Nanobody design against Mytilus LDL receptor-related protein 3/10/12

An arginine in a surface loop is the most distinctive residue of this site, a long, positively charged side chain within reach of both the binder's CDR3 and its framework. The target is low-density lipoprotein receptor-related protein 3/10/12 from the mussel Mytilus, and the sequence may represent just one domain. The binder is a 114-residue nanobody, numbered sequentially along its chain rather than by an antibody convention. All structures and binding outcomes here come from computation, not from measurement.

Target sequence: MLISIRPNTCPVGSTCMSEGETCDGTKDTNGCCGNMFCCTPIPTTTPHEVDCVCKDTCDRDGTDEEYVDINKGCSGNNTCCKPCSSTCGGSFNALMGSFTSPNYPSNYCNNQDCIYNITVEDGNTVLFNFTTIHLDDLNGMNPDFVKVYNAESIAERTFYAEYTGDHHAQIVTVPDNPSSNTVIVYFRSGDTLTNSGFQVTYKIIW

Starting nanobody: QVQLVETGGGLVQPGGSLRLSCTASGFTGDLYEMTWYRQAPGKQRELVAVILGKAGWTNYTDSVRGRFTISRDNTKNMVYLQMNSLKPEDTAVYYCNVNDDDSWGQGTQVTVSS

The predicted pose of the binder on its target:
């Protein structure tokens, strides 16, 4: 922590570090005073990070499906291709948090089934803000979607929300359910056509 | 229109096992949500088990957790319910459902009696 009166100007998600400190992530010498630098750490929730394979075209079909990482460059006219993960989703028990579809803001892959479990204590409501939703809905027989459930909604054959296509800033409230301490966000993609996916934040309201 | 055919019910002693099967047809797209419900005489239909997605996220009502297992066979569009350690209170007509469709099959009767 700096004792100086000059504020830290590092980007969100970065912290000022001394020149001798080790940054497990990206260094940027702008934004800190003195001989300090901004460190953007490797995201702690990131699964195993895989290096790009630089190609002119990524494989979008079959068992070796790849996605384009739009945040990484390759030399020449090549594109950063990364393998699609066979696993996705997560478990969340903090009072607030955020998560995305796989690869966001790069396109998610085909044939994904991602379950995001939010654990909720009795008496609490979960408020979601789907800040961005871009899902493929052009295959009307097999659209991509994201749905929000709890045990009560499944039992009653309903949802708190279901989205496909393009949406912004969708607010979803899941009330307390004394029979269930879990809220589920289920993202599913079909076998063709993808988009950039979704981004959501949640908070527990009591 | 979705068609559902449940099979595998029968009479079994307490502590016994049964495996229910459900064949689904007439749906559009993929099967991504499969459920088993049951209805005992004089009671409302209740959820027993759910399986979501190809990765197979499962959940169960408390009274069957640890005894029943839901599973699927994507190549045959079939859903299964393995029922172990059966109790008299498991006696009911069991129904499957897929993709939260409005259609229901005839169900299959499970009777647990000594």
């Amino acid at each position: 922590m700096l004792i100086s009166i000059r504020p830290n100007t590092c980007p969100v998600g970065s912290t000022c570090m001394s020149e001798g400190e080790t940054c497990d992530g990206t260094k940027d010498t702008n934004g800190c005073c003195g001989n300090m630098f901004c460190c953007t750490p490797i995201p702690t929730t990131t699964p195993h990070e895989v290096d790009c394979v630089c190609k002119d075209t990524c494989d979008r079909d079959g068992t070796d499906e790849e996605y384009v990482d739009i945040n990484k460059g390759c030399s020449g006219n090549n594109t950063c291709c990364k393998p699609c993960s066979s696993t996705c989703g997560g478990s969340f028990n903090a009072l607030m948090g955020s998560f995305t579809s796989p690869n966001y803001p790069s396109n998610y892959c085909n044939n994904q089934d991602c379950i995001y479990n939010i654990t909720v204590e009795d008496g609490n409501t979960v408020l979601f803000n789907f800040t961005t939703i871009h899902l493929d809905d052009l295959n009307g027989m097999n659209p991509d979607f994201v749905k929000v459930y709890n045990a009560e909604s499944i039992a009653e054959r309903t949802f708190y929300a279901e989205y496909t296509g393009d949406h912004h800033a969708q607010i979803v409230t899941v009330p307390d359910n004394p029979s269930s301490n879990t809220v589920i966000v289920y993202f599913r993609s079909g076998d063709t056509l993808t988009n950039s996916g979704f981004q959501v934040t949640y908070k527990i309201i009591w | 229109q979705v068609q559902l055919v449940e099979t595998g019910g029968g009479l079994v002693q307490p502590g016994g096992s049964l495996r229910l099967s459900c064949t689904a047809s007439g749906f559009t797209g993929d099967l991504y949500e499969m459920t088993w419900y049951r209805q005992a005489p004089g009671k409302q239909r209740e959820l027993v088990a759910v399986i979501l997605g190809k990765a197979g996220w499962t959940n169960y009502t408390d009274s069957v957790r640890g005894r029943f297992t839901i599973s699927r066979d994507n190549t045959k569009n079939m859903v299964y319910l393995q029922m172990n350690s059966l109790k008299p209170e498991d006696t009911a007509v069991y129904y499957c459902n897929v993709n939260d469709d409005d259609s229901w099959g005839q169900g299959t009767q499970v009777t647990v009696s000594s």

That arginine is the target's Arg157. In the starting model it forms a salt bridge with the binder's Asp100 and lies against framework residues Tyr37 and Trp104. The binder's CDR1 meets the target's Met141, Phe145, Lys147, Tyr149 and Arg188, while CDR2 covers Asp113 and a largely hydrophobic patch made of Ile115, Ile154, Ile184 and Tyr186. Each step makes one substitution in the incumbent, the best design so far, and is judged against it.

Predicted binding after G53E is far weaker. The binder's Gly53, in CDR2, only grazes the target's Asp113 and Tyr186. The variant cannot be placed reliably on the target, so its contacts are unknown. A plausible reading is that the loop leaves little room for a side chain here, and that a carboxylate beside Asp113 adds repulsion to the crowding. The starting design remains the incumbent.

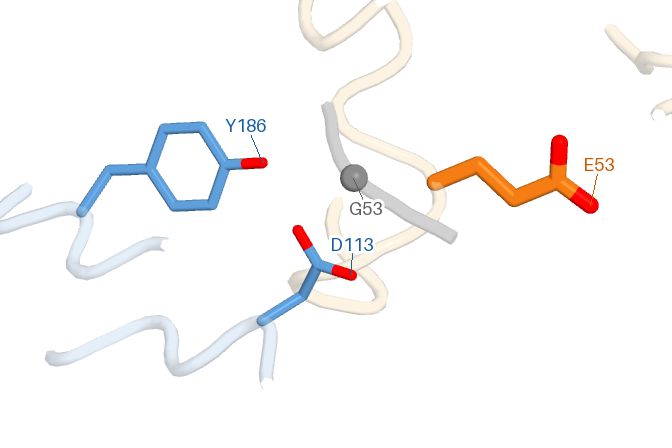
G53E laid onto the earlier design's pose near Asp113 and Tyr186, with the old side chain in gray, the new one in orange and target residues in blue, as in the other close-ups. Here and below, any dashes link polar atoms that lie close in one sampled model; the text goes by what most predictions agree on, which may be fewer bonds.

With D101L in place, the nanobody is predicted to bind about as before. Its Asp101, in CDR3, hydrogen bonds to the target's Arg157 through the main chain. Leucine keeps only a glancing contact with that arginine, while the binder's Tyr32 picks up a contact with the target's Pro143. The aspartate side chain seems to contribute little, but leucine offers no advantage and is not kept.

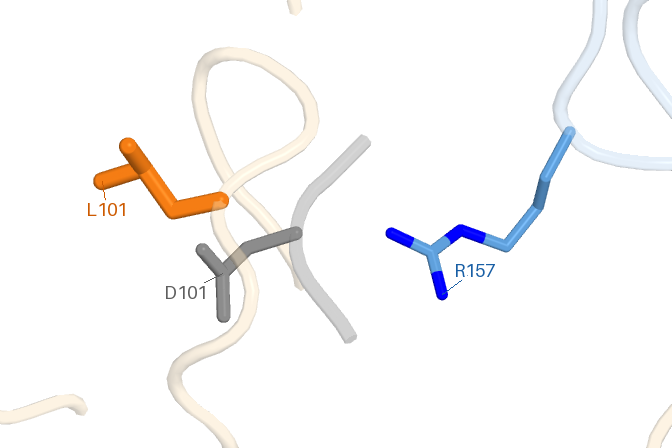
D101L beside the target's Arg157.

In the computational screen, D100Q is predicted to strengthen binding. The binder's Asp100 gives up its salt bridge with the target's Arg157. Glutamine instead lies along the arginine, hydrogen bonds to it through the main chain, and makes a further hydrogen bond to the backbone of the target's Thr158. An exposed salt bridge often gains little once the cost of stripping water from both charges is paid, which may be why a neutral amide does better. The D100Q design becomes the incumbent.

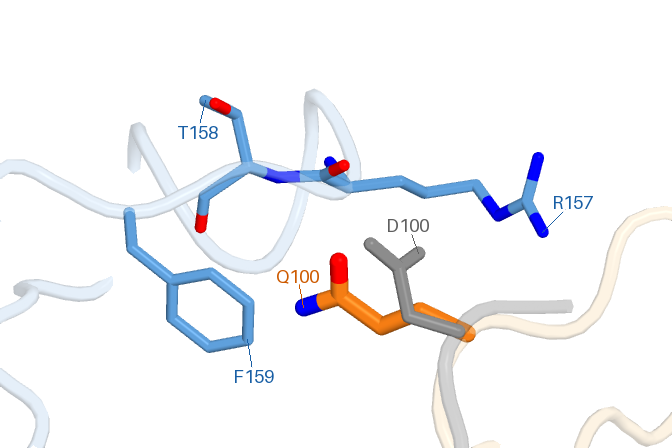
D100Q with the target's Arg157, Thr158 and Phe159.

Y32D is expected to improve binding. In the incumbent, Tyr32 of CDR1 rests against the target's Phe145 and Tyr186 and hydrogen bonds to Lys147. Aspartate still touches both rings and forms a salt bridge with the target's Arg188. Next door, the binder's Glu33 regains its salt bridge with Lys147 and settles against Tyr149, although the binder's Asp30 loses some close contact with Arg188. The likely benefit is a better match between an acidic loop and a basic part of the target. The incumbent is now Y32D/D100Q.

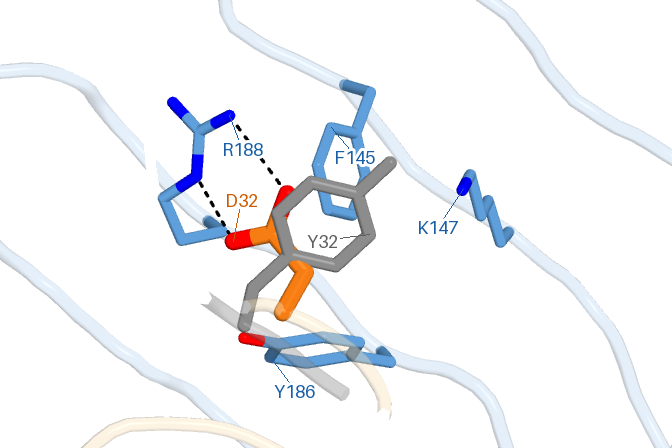
Y32D among the target's Phe145, Lys147, Tyr186 and Arg188.

Binding after L52E is computed to be much weaker. The binder's Leu52, in CDR2, sits against the target's Ile115, and the glutamate variant yields no trustworthy model of the complex. Leucine's size and nonpolar surface probably both suit this spot, whereas glutamate would bring a charge into hydrophobic surroundings. Leu52 stays.

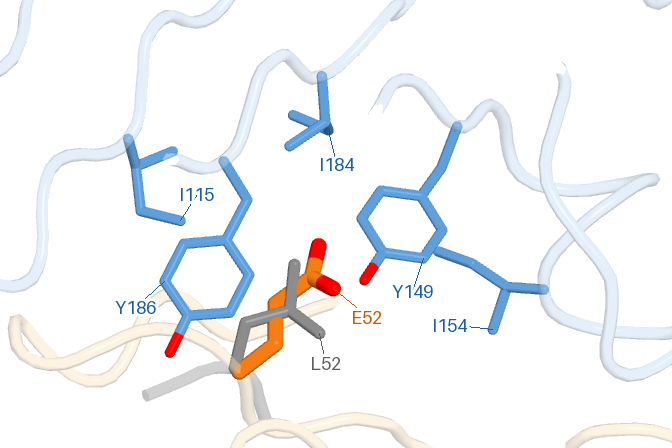
L52E laid onto the earlier design's pose, with the target's Ile115, Tyr149, Ile154, Ile184 and Tyr186.

Carrying W57V, the nanobody is predicted to bind far more loosely. Trp57 of CDR2 spans the target's Ile115 and Ile184, but valine reaches only Ile115. The binder's Leu52 shifts from Ile115 to Ile184, its Gln100 trades contact with Thr158 for Phe159, and its Asn97 gains a hydrogen bond to Arg157. These adjustments do not make up the loss, which suggests that the patch needs the broad face of the indole and that hydrophobicity alone is insufficient. Trp57 is retained.

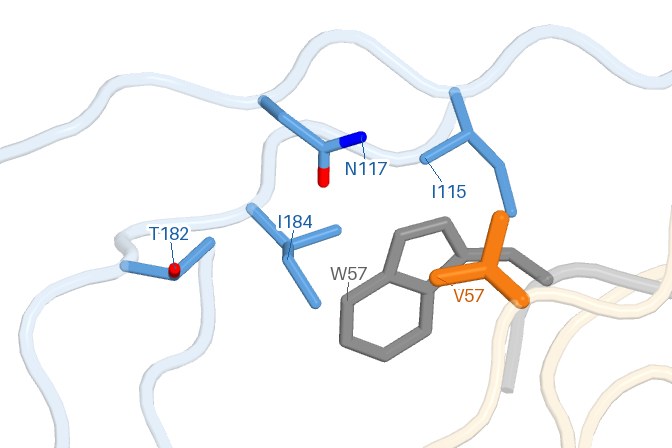
W57V facing the target's Ile115, Asn117, Thr182 and Ile184.

The screen predicts that Q100N strengthens binding. In the incumbent, the binder's Gln100 touches the target's Arg157 and Thr158 and hydrogen bonds to the Thr158 backbone. Asparagine, shorter by a methylene, lets go of Thr158, stays against Arg157 and makes a main-chain hydrogen bond to it. Over in CDR2, Ala55 gains a main-chain hydrogen bond to the target's Asp113, and Trp57 reaches Ile154. The local contacts do not clearly explain the gain, but the shorter amide may let the whole nanobody seat better. The incumbent becomes Y32D/D100N, written relative to the start.

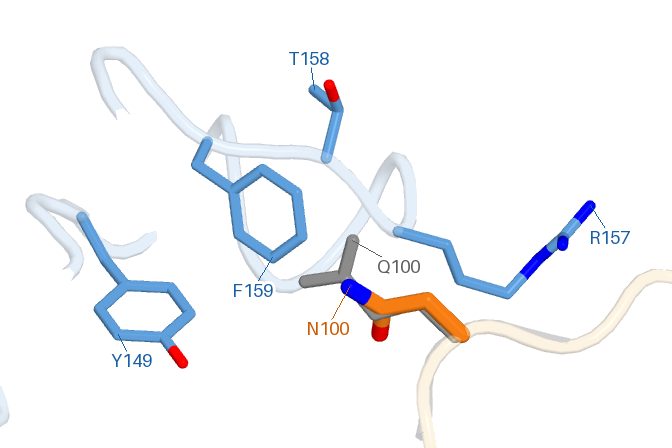
Q100N with the target's Tyr149, Arg157, Thr158 and Phe159.

N100E is expected to weaken binding sharply. Glutamate touches the target's Arg157 and Phe159, but it loses the main-chain hydrogen bond of Asn100 and forms no salt bridge in return. The binder's Asp32 gains contact with Tyr186, while its Glu33 comes away from both Lys147 and Tyr149. Glutamine is nearly the same size and was well tolerated here, so charge is the likelier cause than length. The incumbent keeps Asn100.

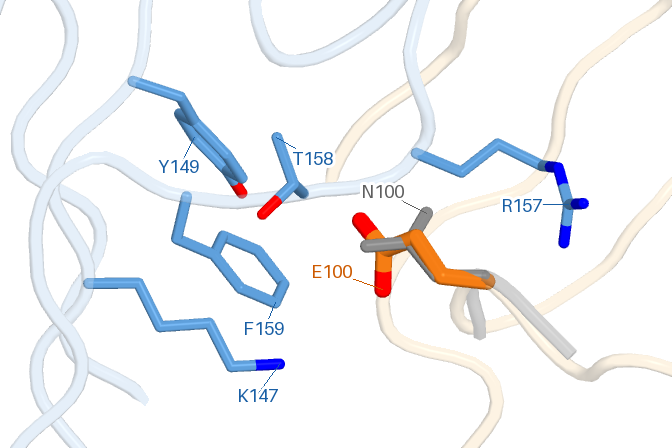
N100E with the target's Lys147, Tyr149, Arg157, Thr158 and Phe159.

Modelled binding after L52Y is far weaker. The binder's Leu52 now fits against the target's Ile115 and Tyr149, and with tyrosine the binding geometry becomes too uncertain to interpret. The rigid ring and its hydroxyl may simply not fit. Taken with the glutamate result, this points to a space suited to a medium-sized aliphatic side chain, and the substitution is dropped.

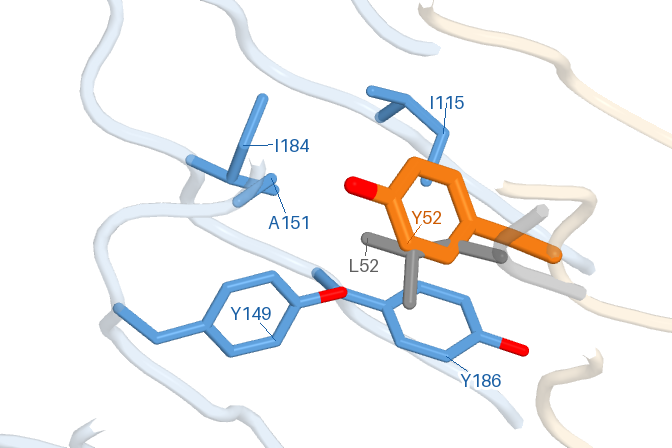
L52Y among the target's Ile115, Tyr149, Ala151, Ile184 and Tyr186.

With D32M, the nanobody is predicted to hold the target much more loosely. The binder's Asp32 touches the target's Phe145 and pairs with Arg188. No dependable placement emerges for the variant. Methionine could in principle lie against an aromatic ring, but it cannot supply the negative charge, and that is the probable deficit. Asp32 stays.

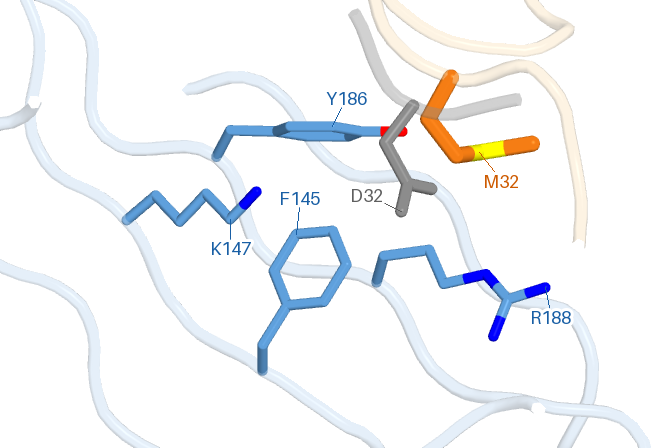
D32M near the target's Phe145, Lys147, Tyr186 and Arg188.

Computationally, G29I is predicted to weaken binding severely. Gly29 of CDR1 makes only faint contact with the target's Met141 and Asn142, and the isoleucine variant has no well-defined position on the target. Glycine can adopt backbone angles that are costly for beta-branched residues, so isoleucine may distort the loop that carries the binder's Asp30, Asp32 and Glu33. The incumbent is unchanged.

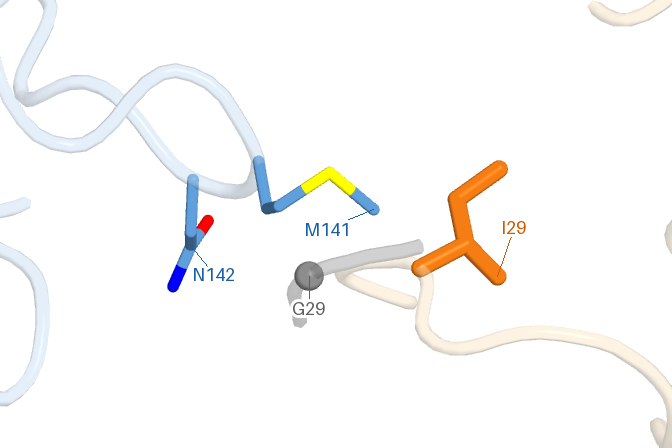
G29I laid onto the earlier design's pose beside the target's Met141 and Asn142.

D32H is expected to weaken binding greatly. Histidine rests against the target's Phe145 and Tyr186 and makes a main-chain hydrogen bond to Tyr186, but the salt bridge with Arg188 is gone. The binder's Asn100 gains a hydrogen bond to Arg157, while its Asp30, Tyr37 and Ala55 lose theirs to Asn142, the Ala155 backbone and Asp113, respectively. Tyrosine, methionine and histidine all fare worse than aspartate here, which supports the inference that negative charge matters more than contact with the rings. Asp32 is kept.

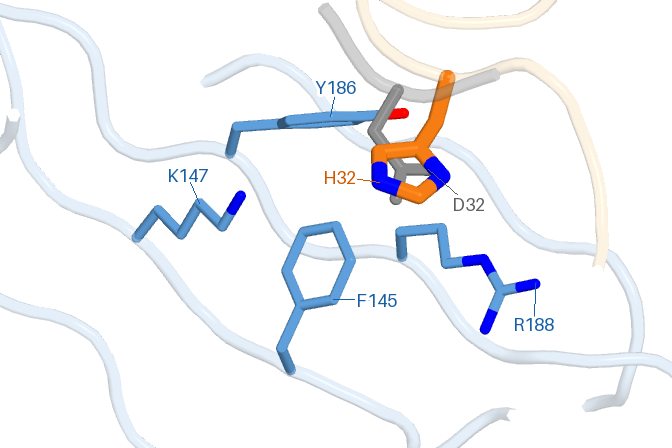
D32H among the target's Phe145, Lys147, Tyr186 and Arg188.

Predicted binding after W57R is much weaker. In the incumbent, the binder's Trp57 covers the target's Ile115, Ile154 and Ile184 and hydrogen bonds to Asn117. The arginine variant gives no credible model of the complex. Arginine has reach and can donate hydrogen bonds, but it is flexible and charged, and like valine it lacks the wide nonpolar face that these isoleucines appear to need. Tryptophan remains.

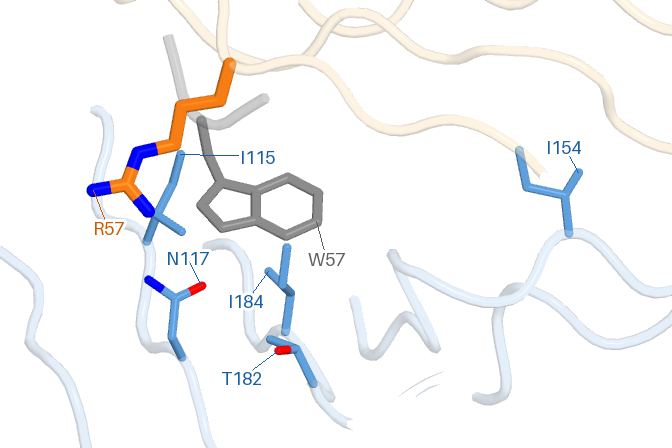
W57R facing the target's Ile115, Asn117, Ile154, Thr182 and Ile184.

Once A55R is introduced, the nanobody is predicted to bind more loosely. Ala55 of CDR2 touches the target's Asp113 and hydrogen bonds to it through the main chain. Arginine keeps the touch but loses the hydrogen bond, and no salt bridge forms despite the opposite charges. The binder's Trp57 also slips off Ile154. The long side chain may nudge CDR2 out of position, and Ala55 stays.

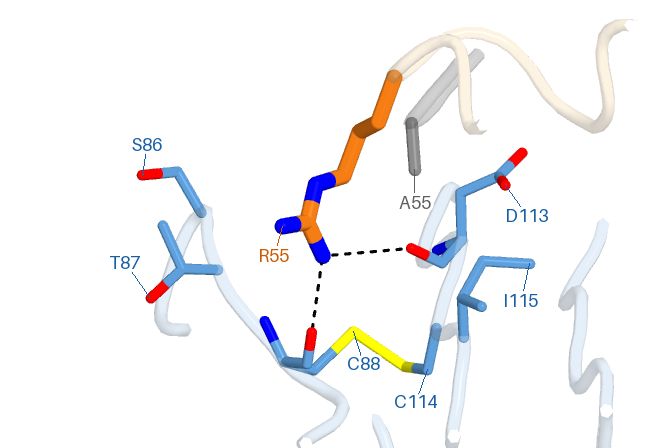
A55R near the target's Ser86, Thr87, Cys88, Asp113, Cys114 and Ile115.

In the screen, N100D is predicted to weaken binding by a wide margin. This restores the binder's original aspartate, which keeps the contacts of Asn100 with the target's Arg157 and adds a salt bridge. Elsewhere the binder's Asp32 gains contact with Tyr186, but its Leu52 leaves Ile115, and its Tyr37 and Ala55 lose their hydrogen bonds to the Ala155 backbone and Asp113. Both amides at position 100 thus outperform the acids of matching shape. One possibility is that a charge beside the binder's own Asp101 and Asp102 unsettles CDR3 and shifts the wider fit. Asn100 is retained.

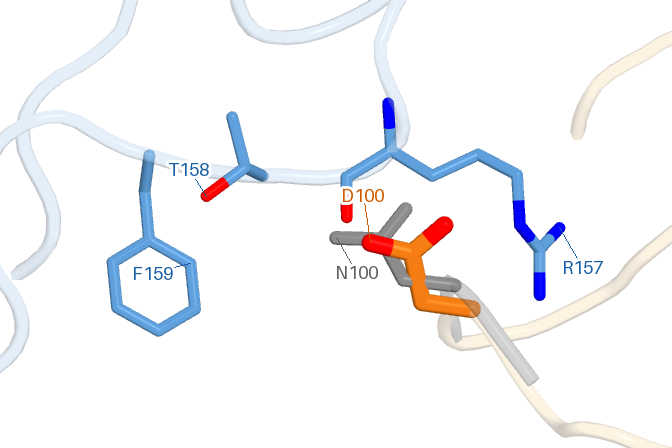
N100D with the target's Arg157, Thr158 and Phe159.

G29T is expected to weaken binding. Where the binder's Gly29 merely brushes the target's Met141 and Asn142, threonine makes firm contact with Asn142, and the binder's Asp32 gains contact with Tyr186. These added contacts do not explain the decline. Threonine is beta-branched like isoleucine but smaller, so a milder strain on CDR1 would fit its milder penalty. Gly29 stays.

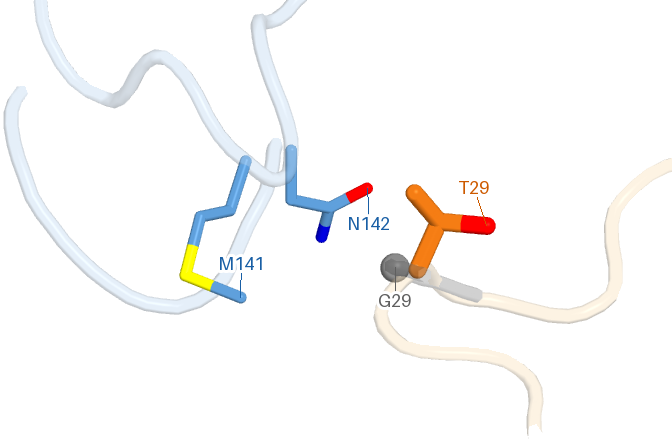
G29T beside the target's Met141 and Asn142.

Binding after G53A is predicted to be weaker. The new methyl group presses against the target's Asp113, Ile115 and Tyr186, where glycine made almost no contact. The binder's Asp32 gains contact with Tyr186 and its Asn100 adds hydrogen bonding to Arg157. However, its Ala55 and Tyr37 lose their hydrogen bonds to Asp113 and the Ala155 backbone, and its Asp102 loses a salt bridge with Arg157. As with glutamate, the likely problem is lack of room, with even a methyl enough to displace the loop. The incumbent stands.

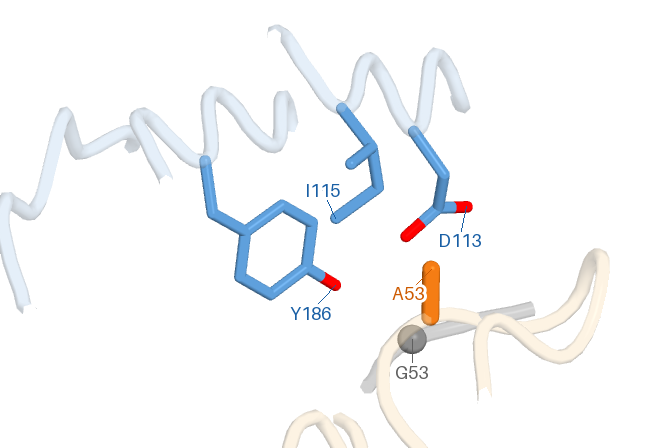
G53A against the target's Asp113, Ile115 and Tyr186.

The best design overall is Y32D/D100N, having reached Asn100 by way of glutamine. It is predicted to bind far better than the starting nanobody, and its interface is modelled with confidence.

Final nanobody: QVQLVETGGGLVQPGGSLRLSCTASGFTGDLDEMTWYRQAPGKQRELVAVILGKAGWTNYTDSVRGRFTISRDNTKNMVYLQMNSLKPEDTAVYYCNVNNDDSWGQGTQVTVSS

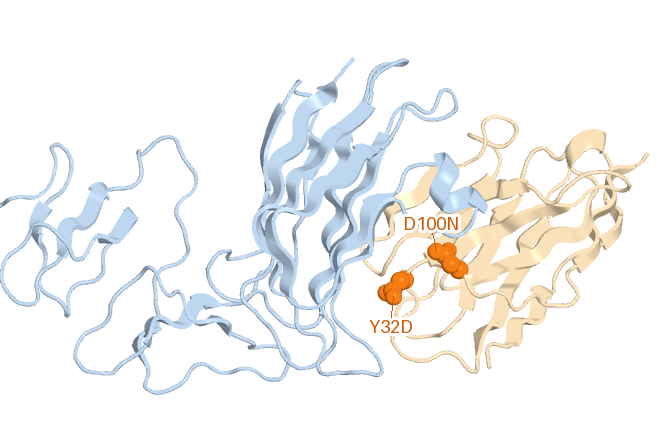
The whole final complex, with the target in pale blue, the binder in pale orange and the side chains that differ from the start as orange spheres.

The predictions favor an acidic CDR1 against this target. The binder's Asp32, alongside Asp30, pairs with the target's Arg188, while Glu33 engages Lys147 and Tyr149. In CDR2 they favor a broad aromatic residue at position 57 over the target's Ile115, Ile154 and Ile184, with leucine at 52 beside it. At the target's Arg157 they favor a neutral amide at binder position 100, asparagine ahead of glutamine. The final model also surrounds that arginine with the binder's Tyr37, Asp102 and Trp104, though these positions are untested, and position 101 accepts leucine as readily as aspartate.

The same predictions argue for keeping glycine at binder positions 29 and 53 and alanine at 55, where every larger residue tried does worse. They argue against an acid at 100, against losing the acid at 32, against a charge or ring at 52, and against a small or charged residue at 57. An added contact or a seemingly complementary charge is worth checking against the rest of the interface, because here a local gain often comes with losses in other loops.